Engineer: The target is a bacterial GYD domain-containing protein: MQFVTLAKAAPGRAKDLFGGGLAHLNSLAQQHGIHIQVAMITYGGYDLVSVWSAPDQATANRFLRAVAETGLLVTDTMLAVPAESF
The starting antibody Fv, numbered sequentially along each chain (H: heavy, L: light; target residues take no prefix), is: VH: QVQLVQSGAEVKKPGASVKVSCKASGYTLALRKLTWVRQAPGQGLEWMGWIFSFKDLDNYAQRLQGRVTMTTDTSTSTAYMELRSLRSDDTAVYYCARNTEFDIQTNTKALDPWGQGTLVTVSS VL: DIQMTQSPSSLSASVGDRVTITCRASQSIGNVLNWYQQKPGKAPKLLISAASRLQSGVPSRFSGSGSGTDFTLTISSLQPDDFATYYCQQQGWEGYTFGQGTKLEIK

Predicted complex (target, then binder):
Amino acid sequence: MQFVTLAKAAPGRAKDLFGGGLAHLNSLAQQHGIHIQVAMITYGGYDLVSVWSAPDQATANRFLRAVAETGLLVTDTMLAVPAESF
Amino acid sequence: QVQLVQSGAEVKKPGASVKVSCKASGYTLALRKLTWVRQAPGQGLEWMGWIFSFKDLDNYAQRLQGRVTMTTDTSTSTAYMELRSLRSDDTAVYYCARNTEFDIQTNTKALDPWGQGTLVTVSS
Amino acid sequence: DIQMTQSPSSLSASVGDRVTITCRASQSIGNVLNWYQQKPGKAPKLLISAASRLQSGVPSRFSGSGSGTDFTLTISSLQPDDFATYYCQQQGWEGYTFGQGTKLEIK
């Protein structure tokens, strides 16, 4: 299953996120068996955009809960398919 | 190739300020973090802070808060570190270093390359 | 702040010796631990990133290991070019804390 996540640094957490927090989040992804296909640091309404996959919804939910528990990000995560699939 | 070339050595009196430059070539300075590190004579390396112009962010070592300012000039591909209210224990070689691209597959991030260093001597 | 403690602070060794330098973090940093080599009058040079990944052009006699809080740099057979000061550095948390350094001298 593939997902797109749009994220902002949580209030007061931008220096933490861009200091070492991305490596920590990447380690969480690896620990949960998440494959990150694309990760971009962005300027504008969001700070981070990622495309990632999980083997099933339960794994994705556990990963998203672990990410939320860091307090580093406010996220909007969408189930996604490649555009050429339709 | 990526290179960082720093300004020349400086001698300052206590209470003065110093502004060290770091000219980047071979990459787009604004799109990467740049870190400043100093080394007092005979001592180890001390992280001073980083600047990330793309996100309009900086982060300074707590011991330097209020005395240090890091800036970039993207038109000249040059970073600057200014240290104010200089003391004798600010005598050090000051380095700029590029933060490497974060590699999500290997979880790698480091400082490479480094500038050649700028000796700042603070003496009465 | 994360404290990084290197051991030993200095050592003497002969060409051909196996040398081990350790680094301990005050809290877990995962694998985001780098090793730098510095020769007198020169800028530091990155040797190893992510605890164990050799940088391009670094001789294979250098190796790194560890995760969490305990890390090791090993030189399997010391060469004349290896006499320098070595620093570990964490980059997994805010502040890019360096160890105090290990000076490796010729015996």

Analyst: Every structure and binding outcome here is predicted, and none is measured.

Engineer: Suppose someone swaps in H:K109Y and L:Q91L. Is that an upgrade for binding?

Analyst: Yes, a predicted upgrade, and this becomes the reference. H:Y109 in CDR-H3 gives up lysine's hydrogen bond to the G19 backbone, and L:L91 in CDR-L3 only grazes the target. Nearby, H:K33 gains packing on F18 and L:V32 on A23. Less polar side chains may suit this glycine-rich patch, though neither change is isolated.

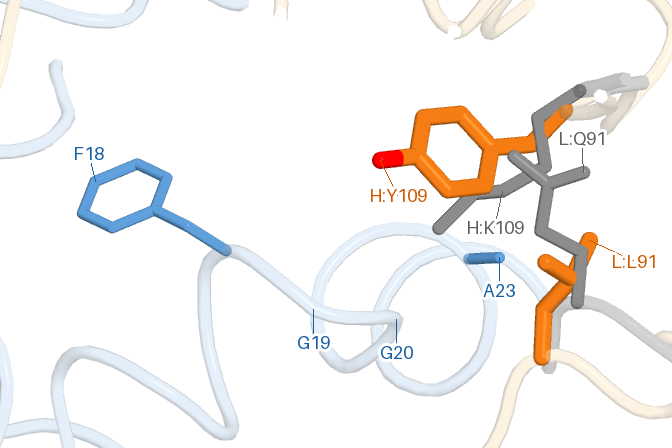
H:K109Y and L:Q91L near F18, G19, G20 and A23, with old side chains gray, new ones orange and target residues blue. Dashes in these pictures mark polar contacts in a single prediction; the text goes by what most predictions agree on, which may be fewer bonds.

Engineer: Will the target be bound less tightly after H:I104V and L:W93I?

Analyst: No, about equally tightly in the prediction, so the reference stays. H:V104 keeps the backbone hydrogen bond to N26 and packing on I36. L:I93 loses G21 but still meets D16, H24 and L72, so the large ring seems dispensable.

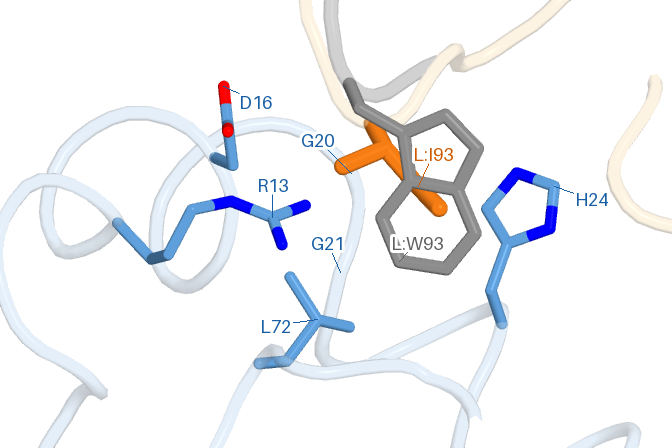
L:W93I near D16, G21, H24 and L72.

Engineer: Statement: H:K55W with L:V32Y would impair recognition. True?

Analyst: True, predicted recognition is severely impaired. H:K55 in CDR-H2 had a salt bridge to D47 and a hydrogen bond to the T42 backbone, while L:V32 in CDR-L1 lay against A23 and H24. The mutant has no reliable pose, so lost charge and crowding are only guesses.

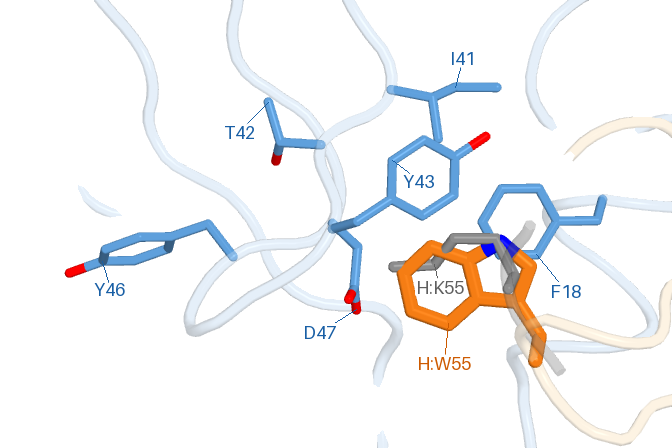
H:K55W near F18, I41, T42 and D47.

Engineer: How do H:F54V, H:F102I and L:W93L change affinity?

Analyst: They probably leave it unchanged. H:V54 keeps Y43 but loses I41 and T42, H:I102 loses N26, and L:L93 loses G21 and H24. New hydrogen bonds involving the A23 backbone and H24 may compensate.

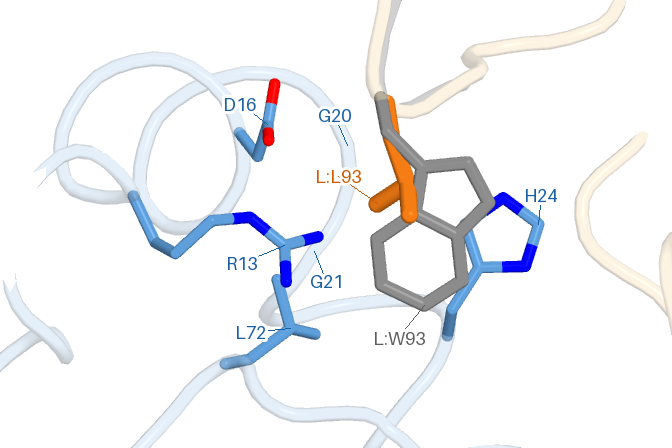
L:W93L near D16, G21, H24 and L72.

Engineer: Would H:F102L, H:I104V and L:W93I be an upgrade?

Analyst: Yes, a predicted upgrade and the new reference. H:L102 keeps L22 and A23 while releasing N26, which H:V104 now packs against. The backbones of H:V104 and H:Q105 gain hydrogen bonds to Q30; L:I93 retains only D16. The last two changes tied on their own, which points to H:F102L in this combination, perhaps letting CDR-H3 settle against the helix.

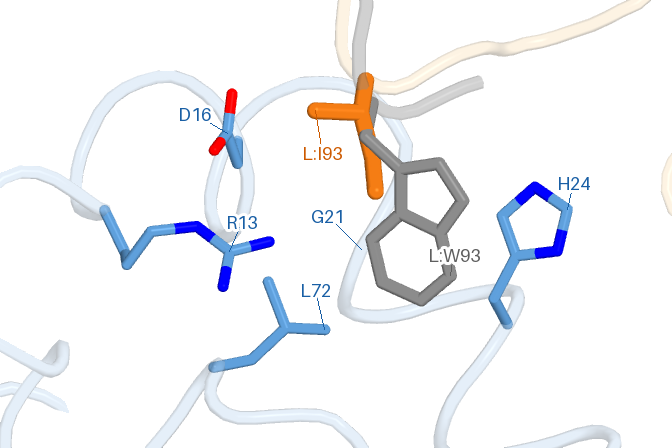
L:W93I near D16, H24 and L72.

Engineer: Is the target held less tightly after H:L102F, H:V104I and L:L91Q?

Analyst: Yes, less tightly, as modelled. These reversions put the phenyl ring back on N26 and remove the hydrogen bonds to Q30, while L:Q91 loses leucine's backbone bond to H24. That fits a preference for the smaller CDR-H3 pair, without separating the three changes.

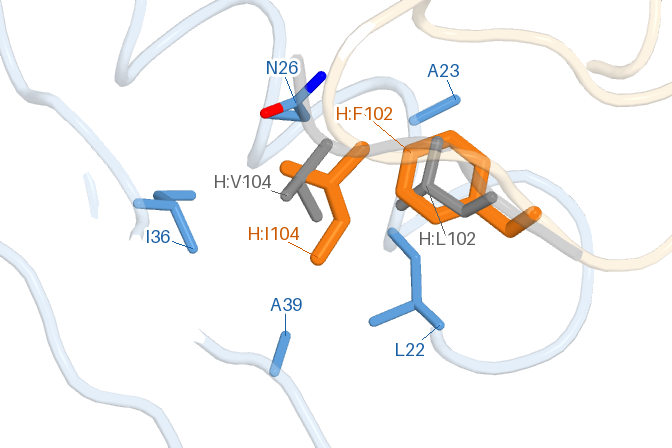
H:V104I and H:L102F near L22, A23, N26 and I36.

Engineer: Statement: H:K33Y with L:L91I would impair recognition. True?

Analyst: True, according to the prediction. In CDR-H1, lysine bonded to both the F18 and G19 backbones, whereas tyrosine reaches only F18. L:I91 keeps its bond to H24, but CDR-H3 loses those to Q30. A flexible amine may serve neighbouring carbonyls better than a rigid phenol.

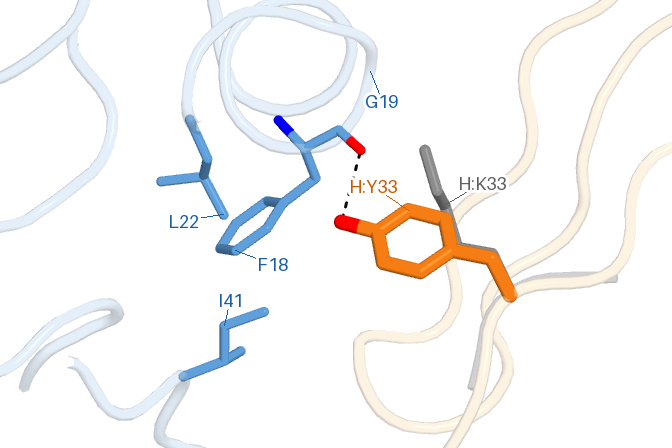
H:K33Y near F18 and G19.

Engineer: What do H:R32H, H:S53P and L:R53N do to affinity?

Analyst: They probably raise it, and all three carry forward. These positions, in CDR-H1, CDR-H2 and CDR-L2, make no lasting target contact before or after. L:N31 gains a hydrogen bond to S27, but the contacts hardly explain the result; loop shape or reduced positive charge might.

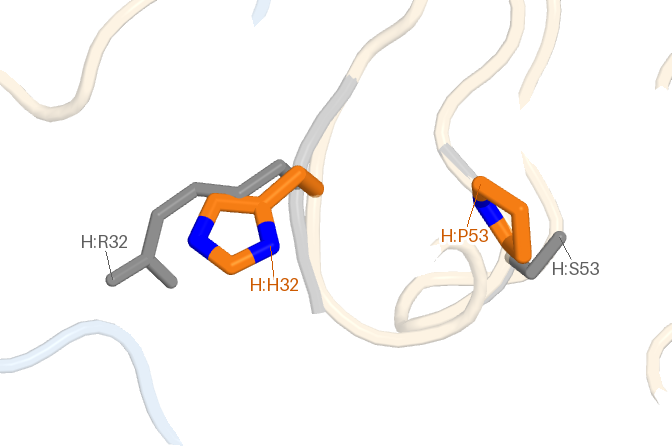
H:R32H and H:S53P, with no target residue close enough to draw.

Engineer: Suppose we take L:I29W and L:Y96N. An upgrade?

Analyst: No, more of a wash in the prediction. L:W29 packs on H24, which isoleucine only brushed, while L:N96 gives up tyrosine's packing and hydrogen bond at G19. Gain and loss may cancel, and the reference stays.

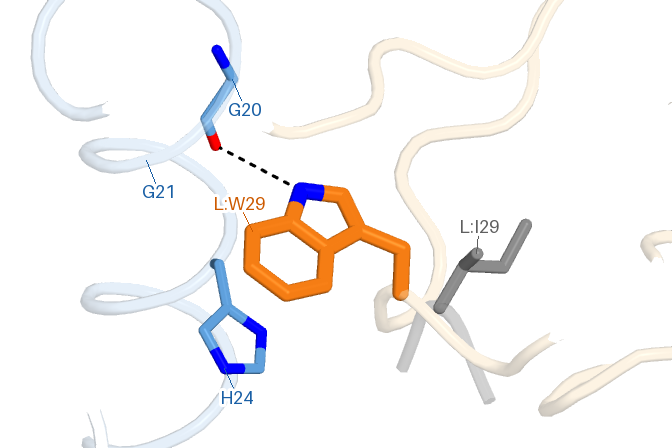
L:I29W near G20, G21 and H24.

Engineer: Will binding be looser after H:F54I and H:L57G?

Analyst: Yes, it is predicted to be far looser. In CDR-H2, H:I54 keeps only Y43, and glycine removes leucine's packing on A14 and F18. H:V54 shed the same contacts in a mutant that tied, so I suspect the missing leucine more.

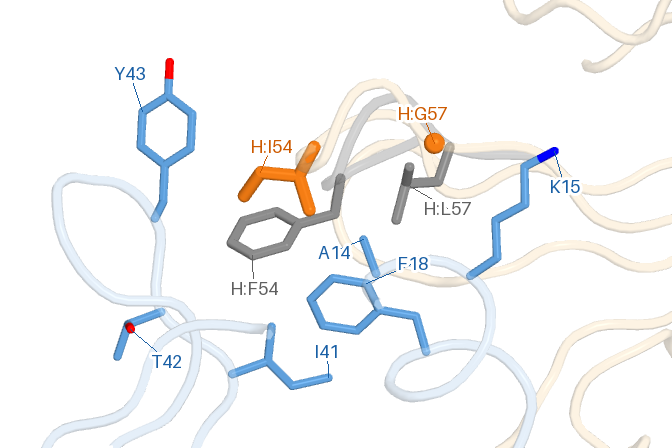
H:F54I and H:L57G near A14, F18, I41 and Y43.

Engineer: Statement: H:L57R, H:L102I and L:G30T would impair recognition. True?

Analyst: True, as computed. H:R57 keeps A14 but loses F18, and neighbouring H:D58 loses its backbone bond to K15. H:I102 preserves leucine's contacts, and L:T30 adds packing on H24 and S27. Arginine may be a poor match for a nonpolar patch beside positive K15.

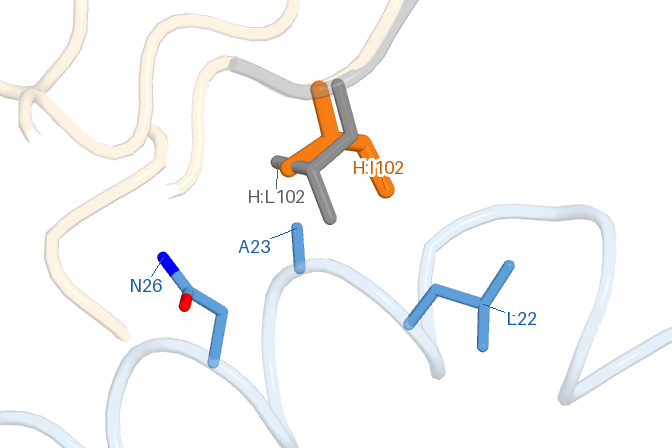
H:L102I near L22, A23 and N26.

Engineer: How do H:K33Y, H:T106Q and L:L91Q affect affinity?

Analyst: They probably lower it greatly. H:Y33 again misses G19, L:Q91 loses the H24 bond, and L:Y96 comes away from G19. H:Q106, like threonine, merely skims Q30. The damage plausibly centres on the grip around G19.

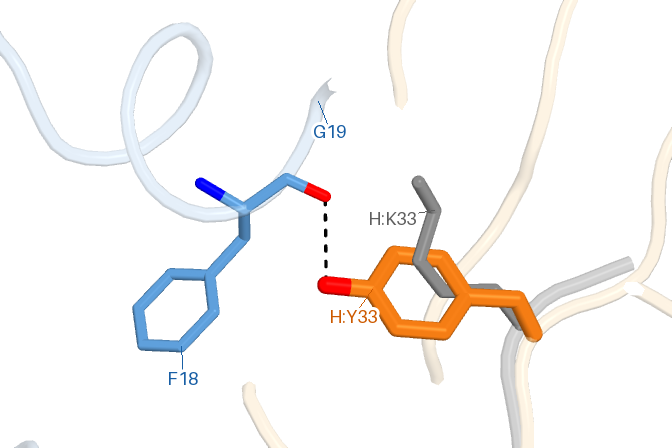
H:K33Y near F18 and G19.

Engineer: Would swapping in H:K55H, H:N59W and L:L91S be an upgrade?

Analyst: No, a large predicted downgrade. H:H55 still bonds to the T42 backbone and touches D47, but the salt bridge is gone, as expected for a mostly neutral histidine. H:W59 packs on K15 just as asparagine did, and L:S91 loses the H24 bond. Either loss could contribute.

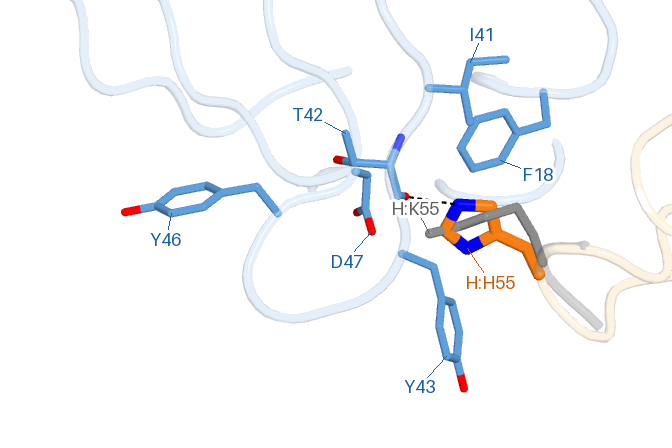
H:K55H near F18, T42, Y43 and D47.

Engineer: Will the target be bound less tightly with H:D58Q, H:N107Y and L:Y96S?

Analyst: Yes, less tightly in the model. H:Q58 keeps the backbone bond to K15, and L:S96 leaves G19. H:Y107 trades hydrogen bonds to A23 and N26 for packing on N26, and H:V104 loses N26 altogether. The ring may disrupt a network that a small amide supports.

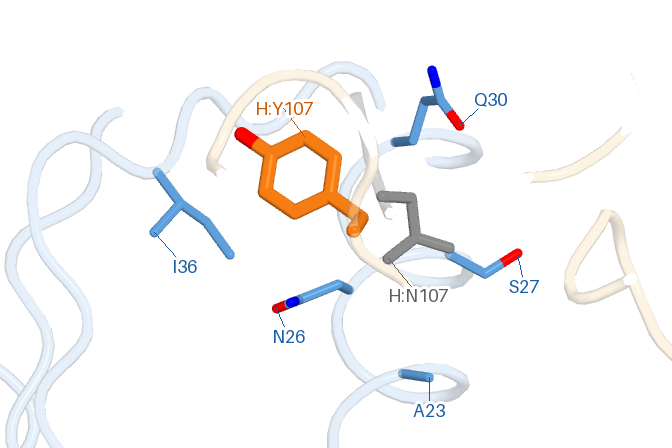
H:N107Y near A23, N26, S27 and Q30.

Engineer: Statement: H:F54Y, H:L57D and L:Y96N would impair recognition. True?

Analyst: True, and heavily so in the prediction. H:Y54 retains only Y43, H:D57 scarcely reaches A14 or F18, and L:N96 leaves G19. L:Y96N also appeared in a tie, so suspicion falls on CDR-H2, especially a carboxylate replacing nonpolar packing.

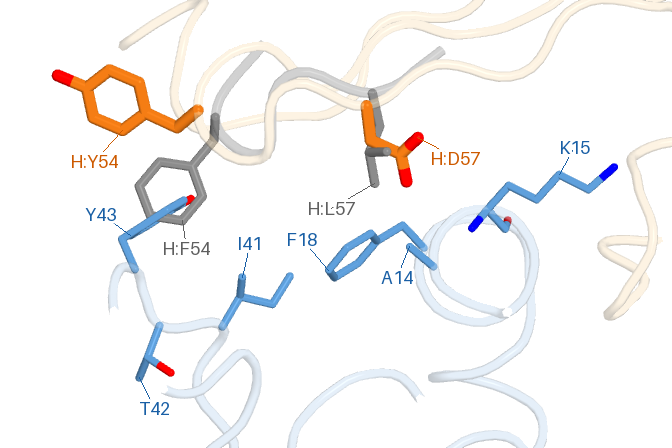
H:F54Y and H:L57D near A14, F18, I41 and Y43.

Engineer: How do H:K55H, H:L57W and L:V32S change affinity?

Analyst: They probably lower it sharply. H:W57 covers A14, K15 and F18, but H:H55 again lacks the D47 salt bridge, and L:S32 gives up valine's packing on A23 and H24. Covering F18 appears insufficient, though tryptophan's own effect is unclear.

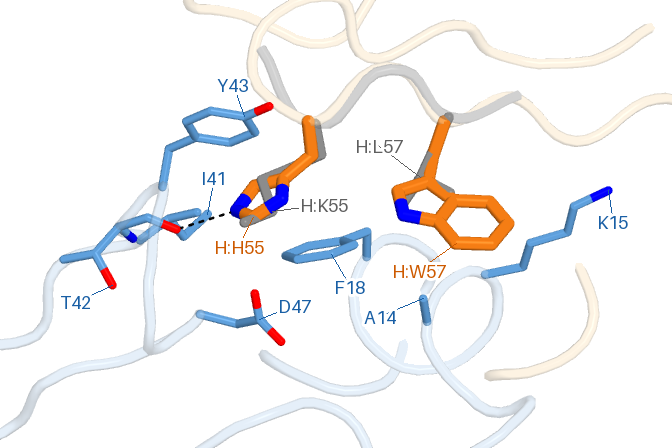
H:K55H and H:L57W near A14, K15, F18 and D47.

Engineer: Suppose someone tries H:Y109I and L:G30E. An upgrade?

Analyst: No, a predicted wash. H:I109 packs on A23 as tyrosine did, so a ring seems unnecessary there. L:E30 gains a hydrogen bond to H24, perhaps offset by L:V32 losing H24 and L:N31 losing S27. The reference stays.

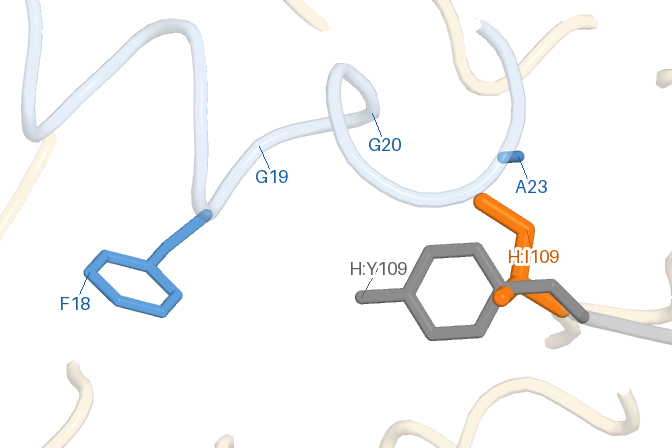
H:Y109I near F18, G19, G20 and A23.

Engineer: Which design comes out best overall?

Analyst: The one carrying H:R32H, H:S53P, H:F102L, H:I104V, H:K109Y, L:R53N, L:Q91L and L:W93I. It has a confidently modelled interface and is predicted to bind far better than the start: VH: QVQLVQSGAEVKKPGASVKVSCKASGYTLALHKLTWVRQAPGQGLEWMGWIFPFKDLDNYAQRLQGRVTMTTDTSTSTAYMELRSLRSDDTAVYYCARNTELDVQTNTYALDPWGQGTLVTVSS VL: DIQMTQSPSSLSASVGDRVTITCRASQSIGNVLNWYQQKPGKAPKLLISAASNLQSGVPSRFSGSGSGTDFTLTISSLQPDDFATYYCQQLGIEGYTFGQGTKLEIK

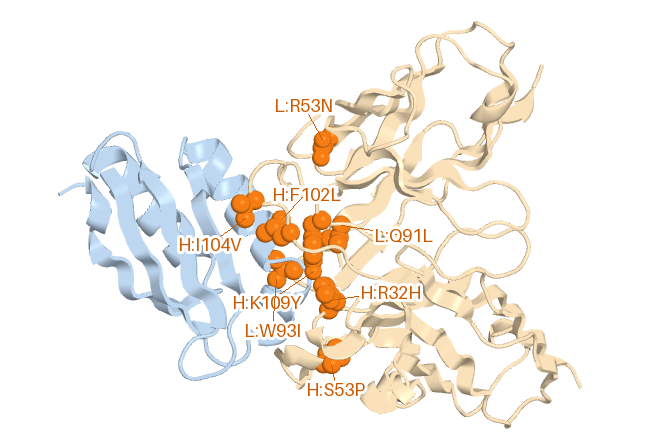
The whole final complex, with the target pale blue, the binder pale orange and side chains that differ from the start as orange spheres.

Engineer: What does this target want from a binder?

Analyst: The predictions favor nonpolar cover over A14, F18 and I41, supplied by H:W50, H:F52, H:F54 and H:L57, alongside two lysines: H:K55 for D47 and the T42 backbone, and H:K33 for the F18 and G19 backbones. Along the helix from L22 to Q30, they favor compact hydrophobic residues at H:L102, H:V104 and L:V32, a small hydrogen-bonding amide at H:N107, and leucine at L:91 near H24. H:109 and L:93 accept either aromatic or aliphatic side chains.

Most changes come in groups, so individual blame is inferred. Still, the predictions argue against replacing either lysine with a ring, putting glycine or a charge at H:57, making L:91 polar, or adding bulk at H:107.